# Side-chain changes in a nanobody directed at a bacterial cupin

The target was a bacterial cupin type-2 domain-containing protein, a member of a family built on a small β-barrel.

Target sequence: MDHKHSTPTHQALDVAPFGARLSAAHSSVLFKAEDLEVIRVVLRHGQTLPPHRVPGSVSLQCLEGRLEVMIGQTVHELSAKQLIHLPANMPHAVRALEDSSAIATIVLCSA

Starting nanobody (VHH) sequence: QVQLQESGGGLVQAGGSLRLSCAASGTTIEDNAMGWYRQAPGKEREFVATISGDGITRYADSVKGRFTISRDNAKNTVYLQMNSLKPEDTAVYYCAVFVPDEDSYYLFNTYWGQGTQVTVSS

Computed backbone of the complex, before any changes:
Amino acid sequence: MDHKHSTPTHQALDVAPFGARLSAAHSSVLFKAEDLEVIRVVLRHGQTLPPHRVPGSVSLQCLEGRLEVMIGQTVHELSAKQLIHLPANMPHAVRALEDSSAIATIVLCSA
Amino acid sequence: QVQLQESGGGLVQAGGSLRLSCAASGTTIEDNAMGWYRQAPGKEREFVATISGDGITRYADSVKGRFTISRDNAKNTVYLQMNSLKPEDTAVYYCAVFVPDEDSYYLFNTYWGQGTQVTVSS
Repeated sequence: MDHKHSTPTHQALDVAPFGARLSAAHSSVLFKAEDLEVIRVVLRHGQTLPPHRVPGSVSLQCLEGRLEVMIGQTVHELSAKQLIHLPANMPHAVRALEDSSAIATIVLCSA
Repeated sequence: QVQLQESGGGLVQAGGSLRLSCAASGTTIEDNAMGWYRQAPGKEREFVATISGDGITRYADSVKGRFTISRDNAKNTVYLQMNSLKPEDTAVYYCAVFVPDEDSYYLFNTYWGQGTQVTVSS
């Protein structure tokens, strides 16, 4: 079974904002290791990541656009150049207030 | 393949109630997040309500206290109970299921229903 690493380990990945290319951009796994997963998240205006939990600590960094991160009853707005930390297994949802891209870095706690 | 079929829409007087249903096939909704969205003419599709796989609910401010999302895993169906309806609730209501991507904990494949019209007359 093919396990995809979009880019070889140890090579620099371009994570600049897509800018004009955002309309054609799609979410992708930038790289995945046993203890770390990094995802380029693309959400169109109004699109969401549903309420979910991840078995690892998450850093979500907004690169362009504007996001809401919903944690329990609290809504945190996340603009370009801002990031938020979500502890492992903390339920949260994300909604794009405009076309956005972000980097999600997940630290996986494997036994 | 994943398919969603909404039902329960219709015409209702302001202050009335409707219950929307969304039956899923091609996937089990157990443990998956589900949601309701709506789109009024000339406006963008907007969030209404979601329920996580473990039952955590969230609502848009405009519907809190009036709408309730729930699900029945045995029937593979999600519901939206809409009470105290207002003319501004008039829209096509869409069901969504968020199926986790097998390559990532943070990506989802979203599947949409065809929509059901809700019209609230004053």

Residues are numbered sequentially along each chain, not by an antibody convention. The site on the target combined nonpolar strand residues, including Ile39, Val41, Leu49, Val58, Ala104 and Ile106, with loops spanning Pro50 to Pro55 and Pro91 to His92. Its polar residues included Lys32, Glu37, Gln47, Thr48 and Arg53.

All structures and binding outcomes came from computation, not measurement. Each variant was made from, and compared with, the working design, meaning the best design up to that point.

## 1. Ala33Arg and Arg58Thr

The binder carrying Ala33Arg and Arg58Thr was predicted to underperform the starting design by a wide margin. Ala33 in CDR1 had rested against target Pro50, and Arg58 in CDR2 against target Met70. The variant could not be placed reliably on the target. Arginine may have been too large for position 33, but the two changes were not separated, and both were discarded.

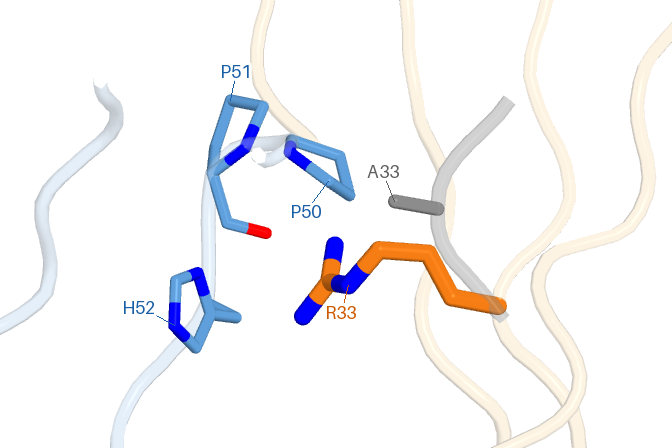
Ala33Arg near target Pro50, Pro51 and His52, with the old side chain in gray, the new one in orange and target residues in blue. Throughout, dashed lines are the polar contacts of just the one model drawn; the discussion ignores those that don't recur across predictions.

## 2. Thr50Leu and Tyr105His

Introducing Thr50Leu and Tyr105His raised the predicted affinity. Leu50 in CDR2 kept threonine's contact with target Pro51. In CDR3, His105 retained the backbone hydrogen bond to target Glu37 and added another hydrogen bond to it, staying against target Pro55 and Leu108 but leaving Val54. Elsewhere, binder Leu107 reached target Ser27, while binder Ile56 lost target Pro91. The added bond or a more hydrophobic partner for proline could explain the gain. Both changes entered the working design.

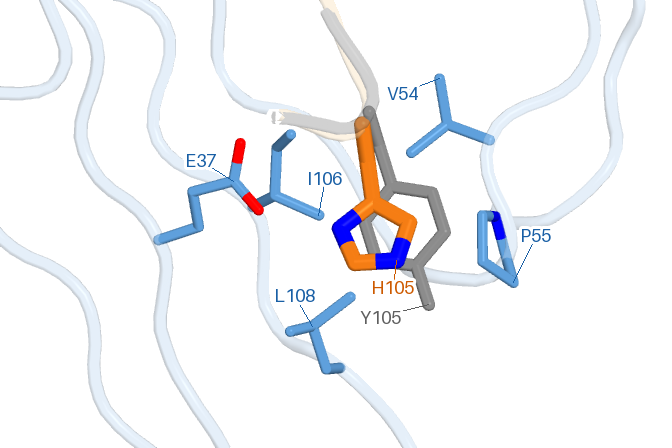
Tyr105His with target Glu37, Val54, Pro55 and Leu108.

## 3. Ser52Tyr and Ser104Lys

For Ser52Tyr with Ser104Lys, the computed consequence for complex formation was a large loss. Binder Ser52 had touched target Pro51, and binder Ser104 had hydrogen-bonded to target Glu37. No dependable bound arrangement emerged. Although lysine complements glutamate in charge, either larger side chain may have overfilled a space suited to serine. Both serines stayed.

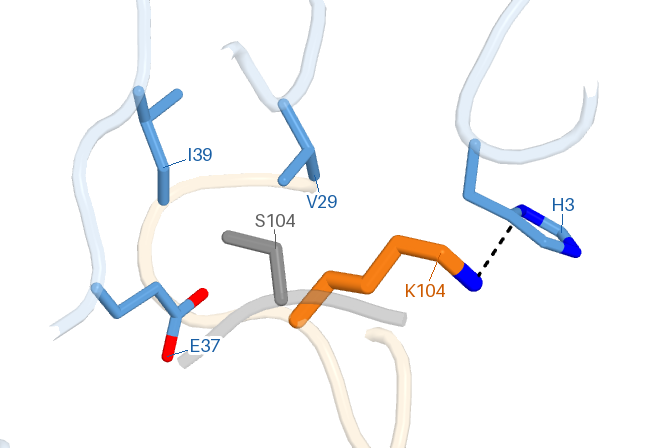
Ser104Lys with target His3, Val29, Glu37 and Ile39.

## 4. Phe98Tyr, Ser104Ile and Tyr106Phe

The predicted effect of Phe98Tyr, Ser104Ile and Tyr106Phe on binding was negative. Among these CDR3 residues, Tyr98 still lay against target Pro50, while Ile104 traded the hydrogen bond to target Glu37 for contacts with target Val29, Lys32 and Ile39. Phe106, lacking a hydroxyl, lost the hydrogen bond to target His92 and contact with target Val41 and His52. The new packing apparently did not repay the lost polar bonds, and none of the changes was kept.

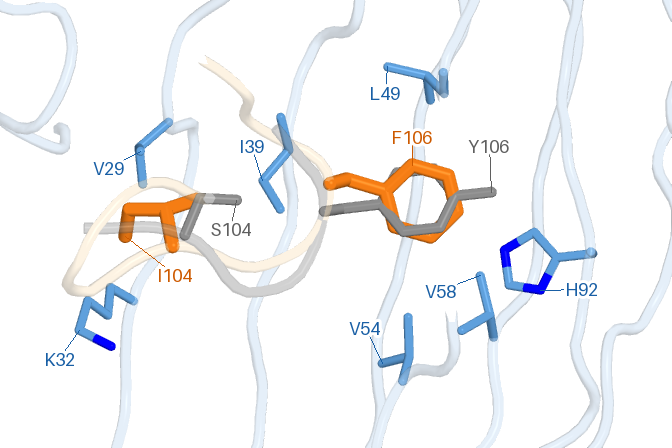
Tyr106Phe and Ser104Ile with target Val29, Lys32, Ile39, Leu49 and His92.

## 5. Ala33Leu and Leu107Phe

Ala33Leu with Leu107Phe gave a far worse predicted binder. Binder Ala33 had met target Pro50, and binder Leu107 had met target Ser27 and Ile39, but the variant's position was too uncertain to assign new contacts. Both changes added bulk, suggesting crowding at one or both positions. Neither was retained.

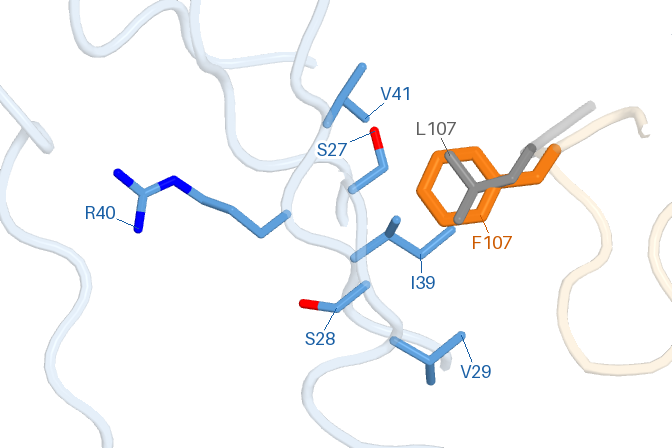
Leu107Phe with target Ser27, Ser28, Val29 and Ile39.

## 6. Tyr106Arg

With Tyr106Arg alone, the binder fell far short of the working design in modelled binding. Tyrosine had occupied a largely hydrophobic pocket, lined by target residues including Val41, Leu49, Val54, Val58 and Ile106, and had hydrogen-bonded to target His92. Arginine yielded no credible complex, probably because burying a charge there was costly. The change was rejected.

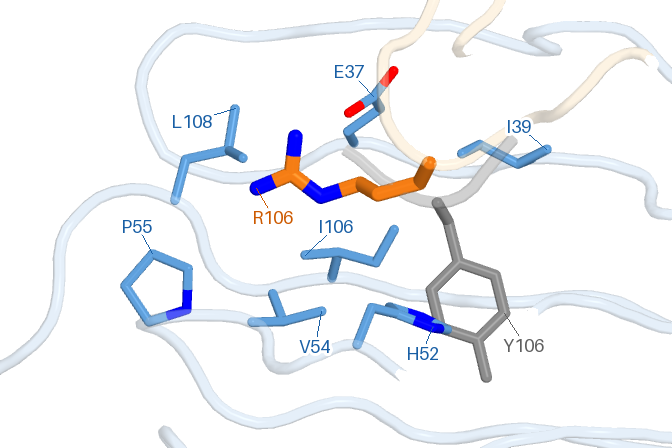
Tyr106Arg with target Glu37, Ile39, His52 and Val54.

## 7. Leu107Gln and Phe108Ile

Introducing Leu107Gln and Phe108Ile sharply lowered the expected affinity. In CDR3, Leu107 had covered target Ser27 and Ile39, and Phe108 had leaned on target Pro50 and His52. The variant had no trustworthy placement. A polar amide beside isoleucine, or the loss of an aromatic face against proline and histidine, may have been responsible. Both changes were dropped.

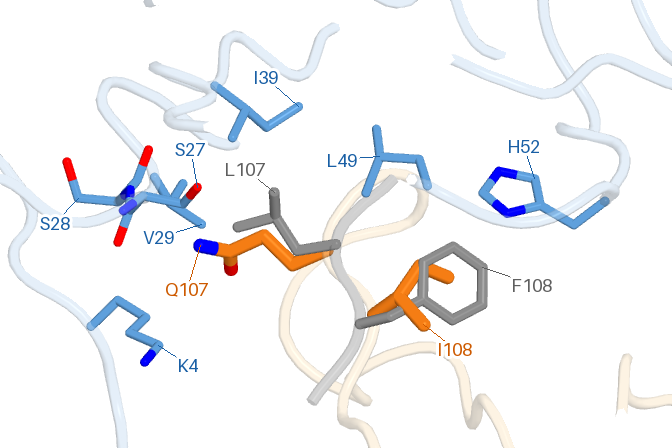
Leu107Gln and Phe108Ile with target Ser27, Ile39, Leu49 and His52.

## 8. Asp54Thr and Tyr106Asp

Asp54Thr with Tyr106Asp brought a large predicted loss in complex formation. The changes removed the CDR2 carboxylate that had formed a salt bridge with target Arg53 and the ring that had filled the pocket. New contacts could not be assigned with confidence. A charge at binder position 106 was a plausible cause, as in variant 6, so the value of the salt bridge remained unresolved. The working design was unchanged.

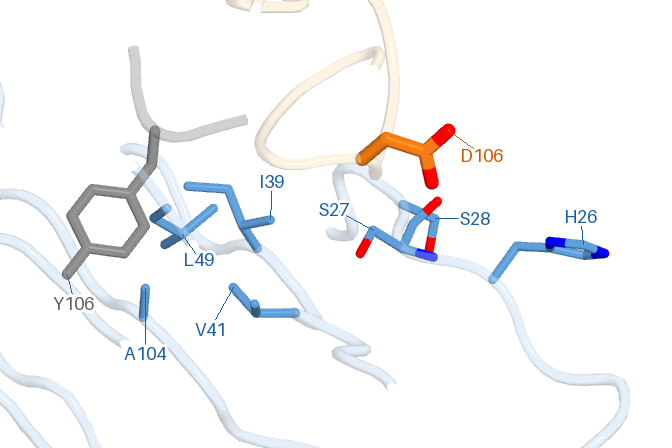
Tyr106Asp, overlaid on the earlier design's pose, with target Ile39, Val41, Leu49 and Ala104.

## 9. Phe98Tyr and Thr110Glu

The computed effect of Phe98Tyr and Thr110Glu on binding was positive. Binder Tyr98 kept its contact with target Pro50 and extended to Thr48. Binder Thr110 had lacked a steady partner, whereas the longer glutamate reached target Gln47 and hydrogen-bonded to it. The pair seemed to widen the interface, though neither change could be credited alone. Both were carried forward.

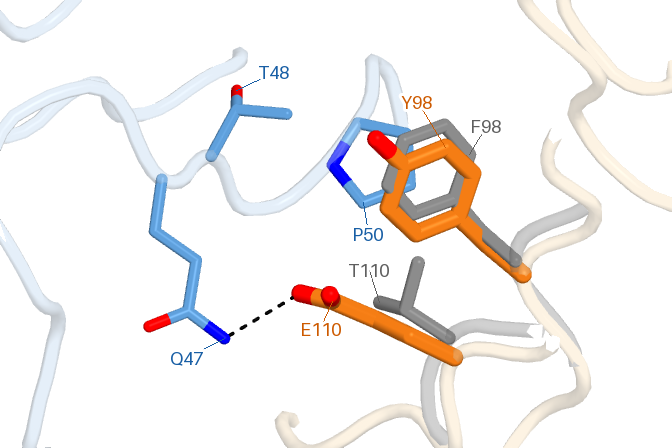
Phe98Tyr and Thr110Glu with target Gln47, Thr48 and Pro50.

## 10. Tyr98Leu, Tyr106Phe and Phe108Tyr

Tyr98Leu, Tyr106Phe and Phe108Tyr made a much poorer binder in the prediction. Binder Leu98 held target Pro50 but lost Thr48, while binder Tyr108 kept the contacts of phenylalanine. Phe106 remained in the pocket and gained target Leu60, but lost target His52, Val54 and His92, hydrogen bond included. As in variant 4, the missing hydroxyl was a likely contributor, although it was not isolated. All three changes were discarded.

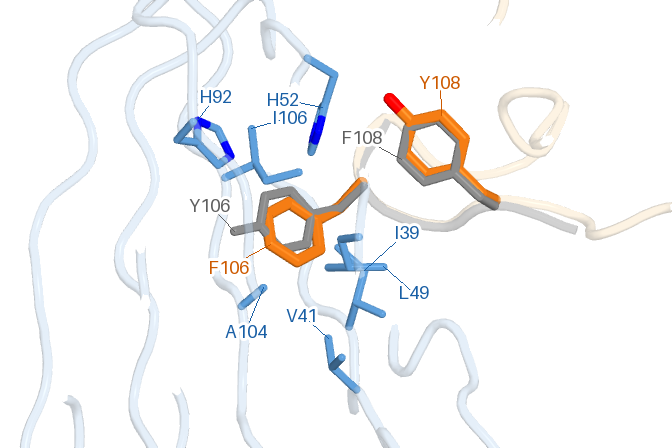
Tyr106Phe and Phe108Tyr with target Ile39, Leu49, His52 and His92.

## 11. Arg58Tyr

The binder carrying Arg58Tyr outperformed the working design in predicted binding. Arginine had contacted target Met70, and tyrosine contacted both Met70 and Pro51. Binder Ala33 also gained target Pro51, binder Ile56 regained target Pro91, and framework Tyr37 recovered a hydrogen bond to target Thr48. An aromatic ring probably suited this methionine and proline surface better than a flexible, charged chain. The change was adopted.

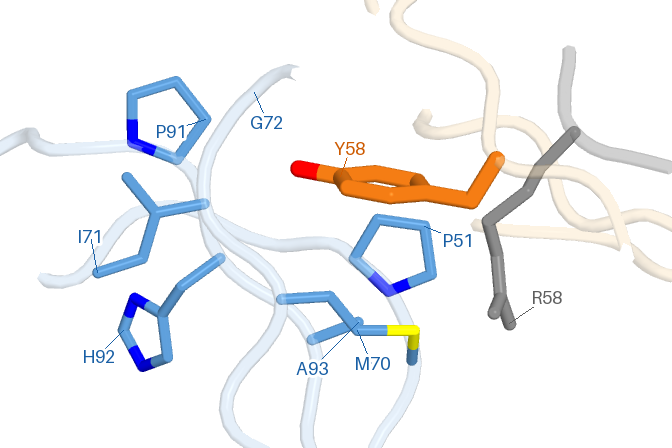
Arg58Tyr with target Pro51, Met70, Pro91 and Ala93.

## 12. Glu102Thr, Asp103Trp and Ser104Asp

Introducing Glu102Thr, Asp103Trp and Ser104Asp lowered the modelled affinity. Binder position 102 had no lasting contact before or after. Binder Trp103 kept the backbone hydrogen bond to target Lys32 and added contacts with target Met1 and His3. Binder Asp104 touched target Val29 but put a negative charge beside target Glu37, serine's former hydrogen-bond partner, and binder His105 lost its backbone bond to that glutamate. Repulsion may have unsettled the loop. The changes were not kept.

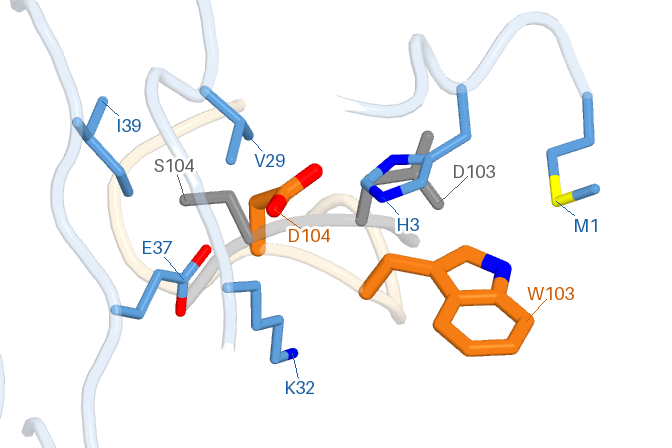
Asp103Trp and Ser104Asp with target Met1, His3, Val29, Lys32 and Glu37.

## 13. Tyr106Trp

The predicted consequence of Tyr106Trp was a loss in complex formation. Tryptophan hydrogen-bonded to both target His52 and His92 and reached target Leu60 and Val94, but gave up target Val54 and Val58. Binder Ala33 also lost target Pro51. The larger ring may have fitted the pocket less comfortably despite its extra bond. Tyrosine was retained.

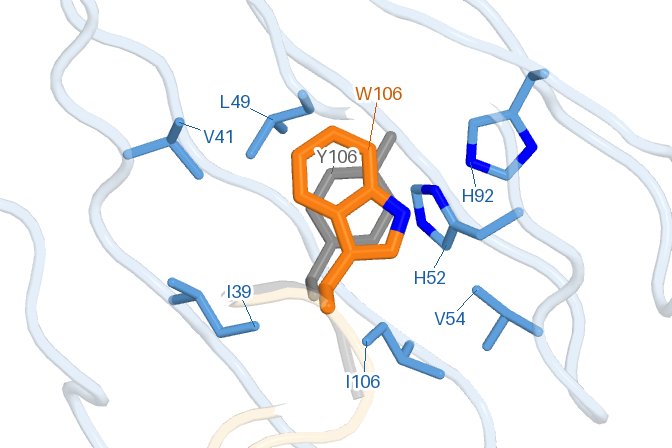
Tyr106Trp with target Ile39, Leu49, His52, Val54 and His92.

## 14. Val99Arg, Pro100Leu and Asp101Arg

The effect of Val99Arg, Pro100Leu and Asp101Arg on binding was predicted to be positive. None of these CDR3 positions had steadily contacted the target. Afterwards only Arg101 grazed target Ser27, and binder Asp103 lost its backbone bond to target Lys32. The contacts did not explain the gain, which might have reflected altered loop shape or charge. All three changes joined the working design.

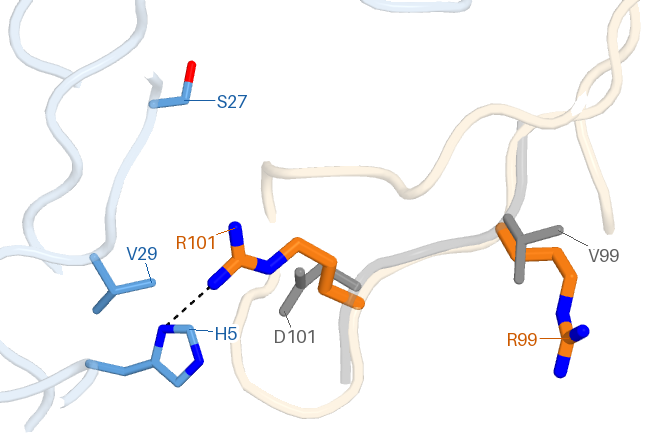
Asp101Arg and Val99Arg with target His5, Ser27 and Val29.

## 15. Ser52Arg

Ser52Arg produced a far weaker predicted binder. Arginine kept serine's contact with target Pro51 and added Pro91. However, framework Phe47 lost target Met70, and binder Leu50 exchanged target Thr48 for Pro50. Together with variant 3, this suggested that bulk at position 52 disturbed the neighbouring packing. Nearby target Arg53 may also have disfavoured a positive charge. Serine stayed.

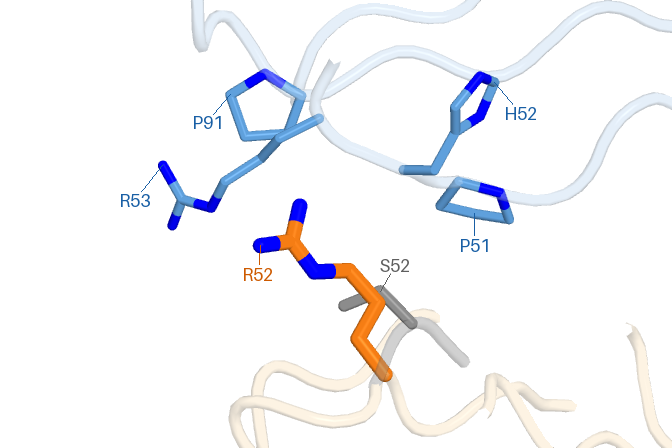
Ser52Arg with target Pro51, His52, Arg53 and Pro91.

## 16. Tyr106Val

The binder carrying Tyr106Val underperformed the working design in computed binding. Of tyrosine's pocket partners, valine reached only target Ile39 and Ile106, and the hydrogen bond to target His92 was gone. Binder Asp103 gained target Val29, while binder Leu107 lost target Ser28. Hydrophobicity without tyrosine's reach and hydroxyl appeared insufficient, and the change was dropped.

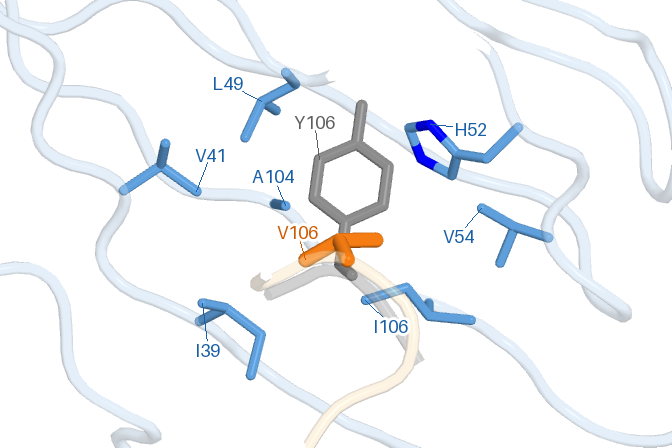
Tyr106Val with target Ile39, Val41, Leu49 and Ile106.

## The final design

The best design was variant 14, which carried Thr50Leu, Arg58Tyr, Phe98Tyr, Val99Arg, Pro100Leu, Asp101Arg, Tyr105His and Thr110Glu. It was predicted to bind far better than the starting nanobody, and its interface was modelled with confidence.

Final sequence: QVQLQESGGGLVQAGGSLRLSCAASGTTIEDNAMGWYRQAPGKEREFVALISGDGITYYADSVKGRFTISRDNAKNTVYLQMNSLKPEDTAVYYCAVYRLREDSHYLFNEYWGQGTQVTVSS

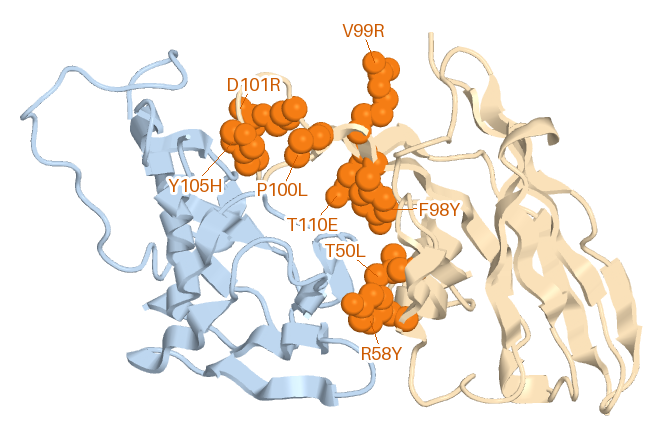
The final complex, with the target in pale blue, the binder in pale orange and side chains that differ from the start as orange spheres.

## What the target wants from a binder

The predictions favoured tyrosine at binder position 106, filling the hydrophobic pocket and hydrogen-bonding to target His92. Larger, smaller and charged replacements all fared worse. Around it, the preferred CDR3 offered Ser104 and His105 as hydrogen-bond partners for target Glu37, aliphatic Leu107 for target Ile39, aromatic residues at 98 and 108 for target Pro50, and Glu110 for target Gln47. Arg99, Leu100 and Arg101 were favoured as a group, without a clear structural reason.

In CDR2, the predictions favoured tyrosine at 58 against target Pro51 and Met70, alongside nonpolar Leu50, small Ser52 and acidic Asp54, which paired with target Arg53. Only binder positions 52, 58 and 106 were changed alone, so the other preferences were less certain. The predictions argued most clearly against a charge at 106 and a bulky residue at 52, and more tentatively against enlarging Ala33, placing an acid at 104, or replacing Leu107 and Phe108.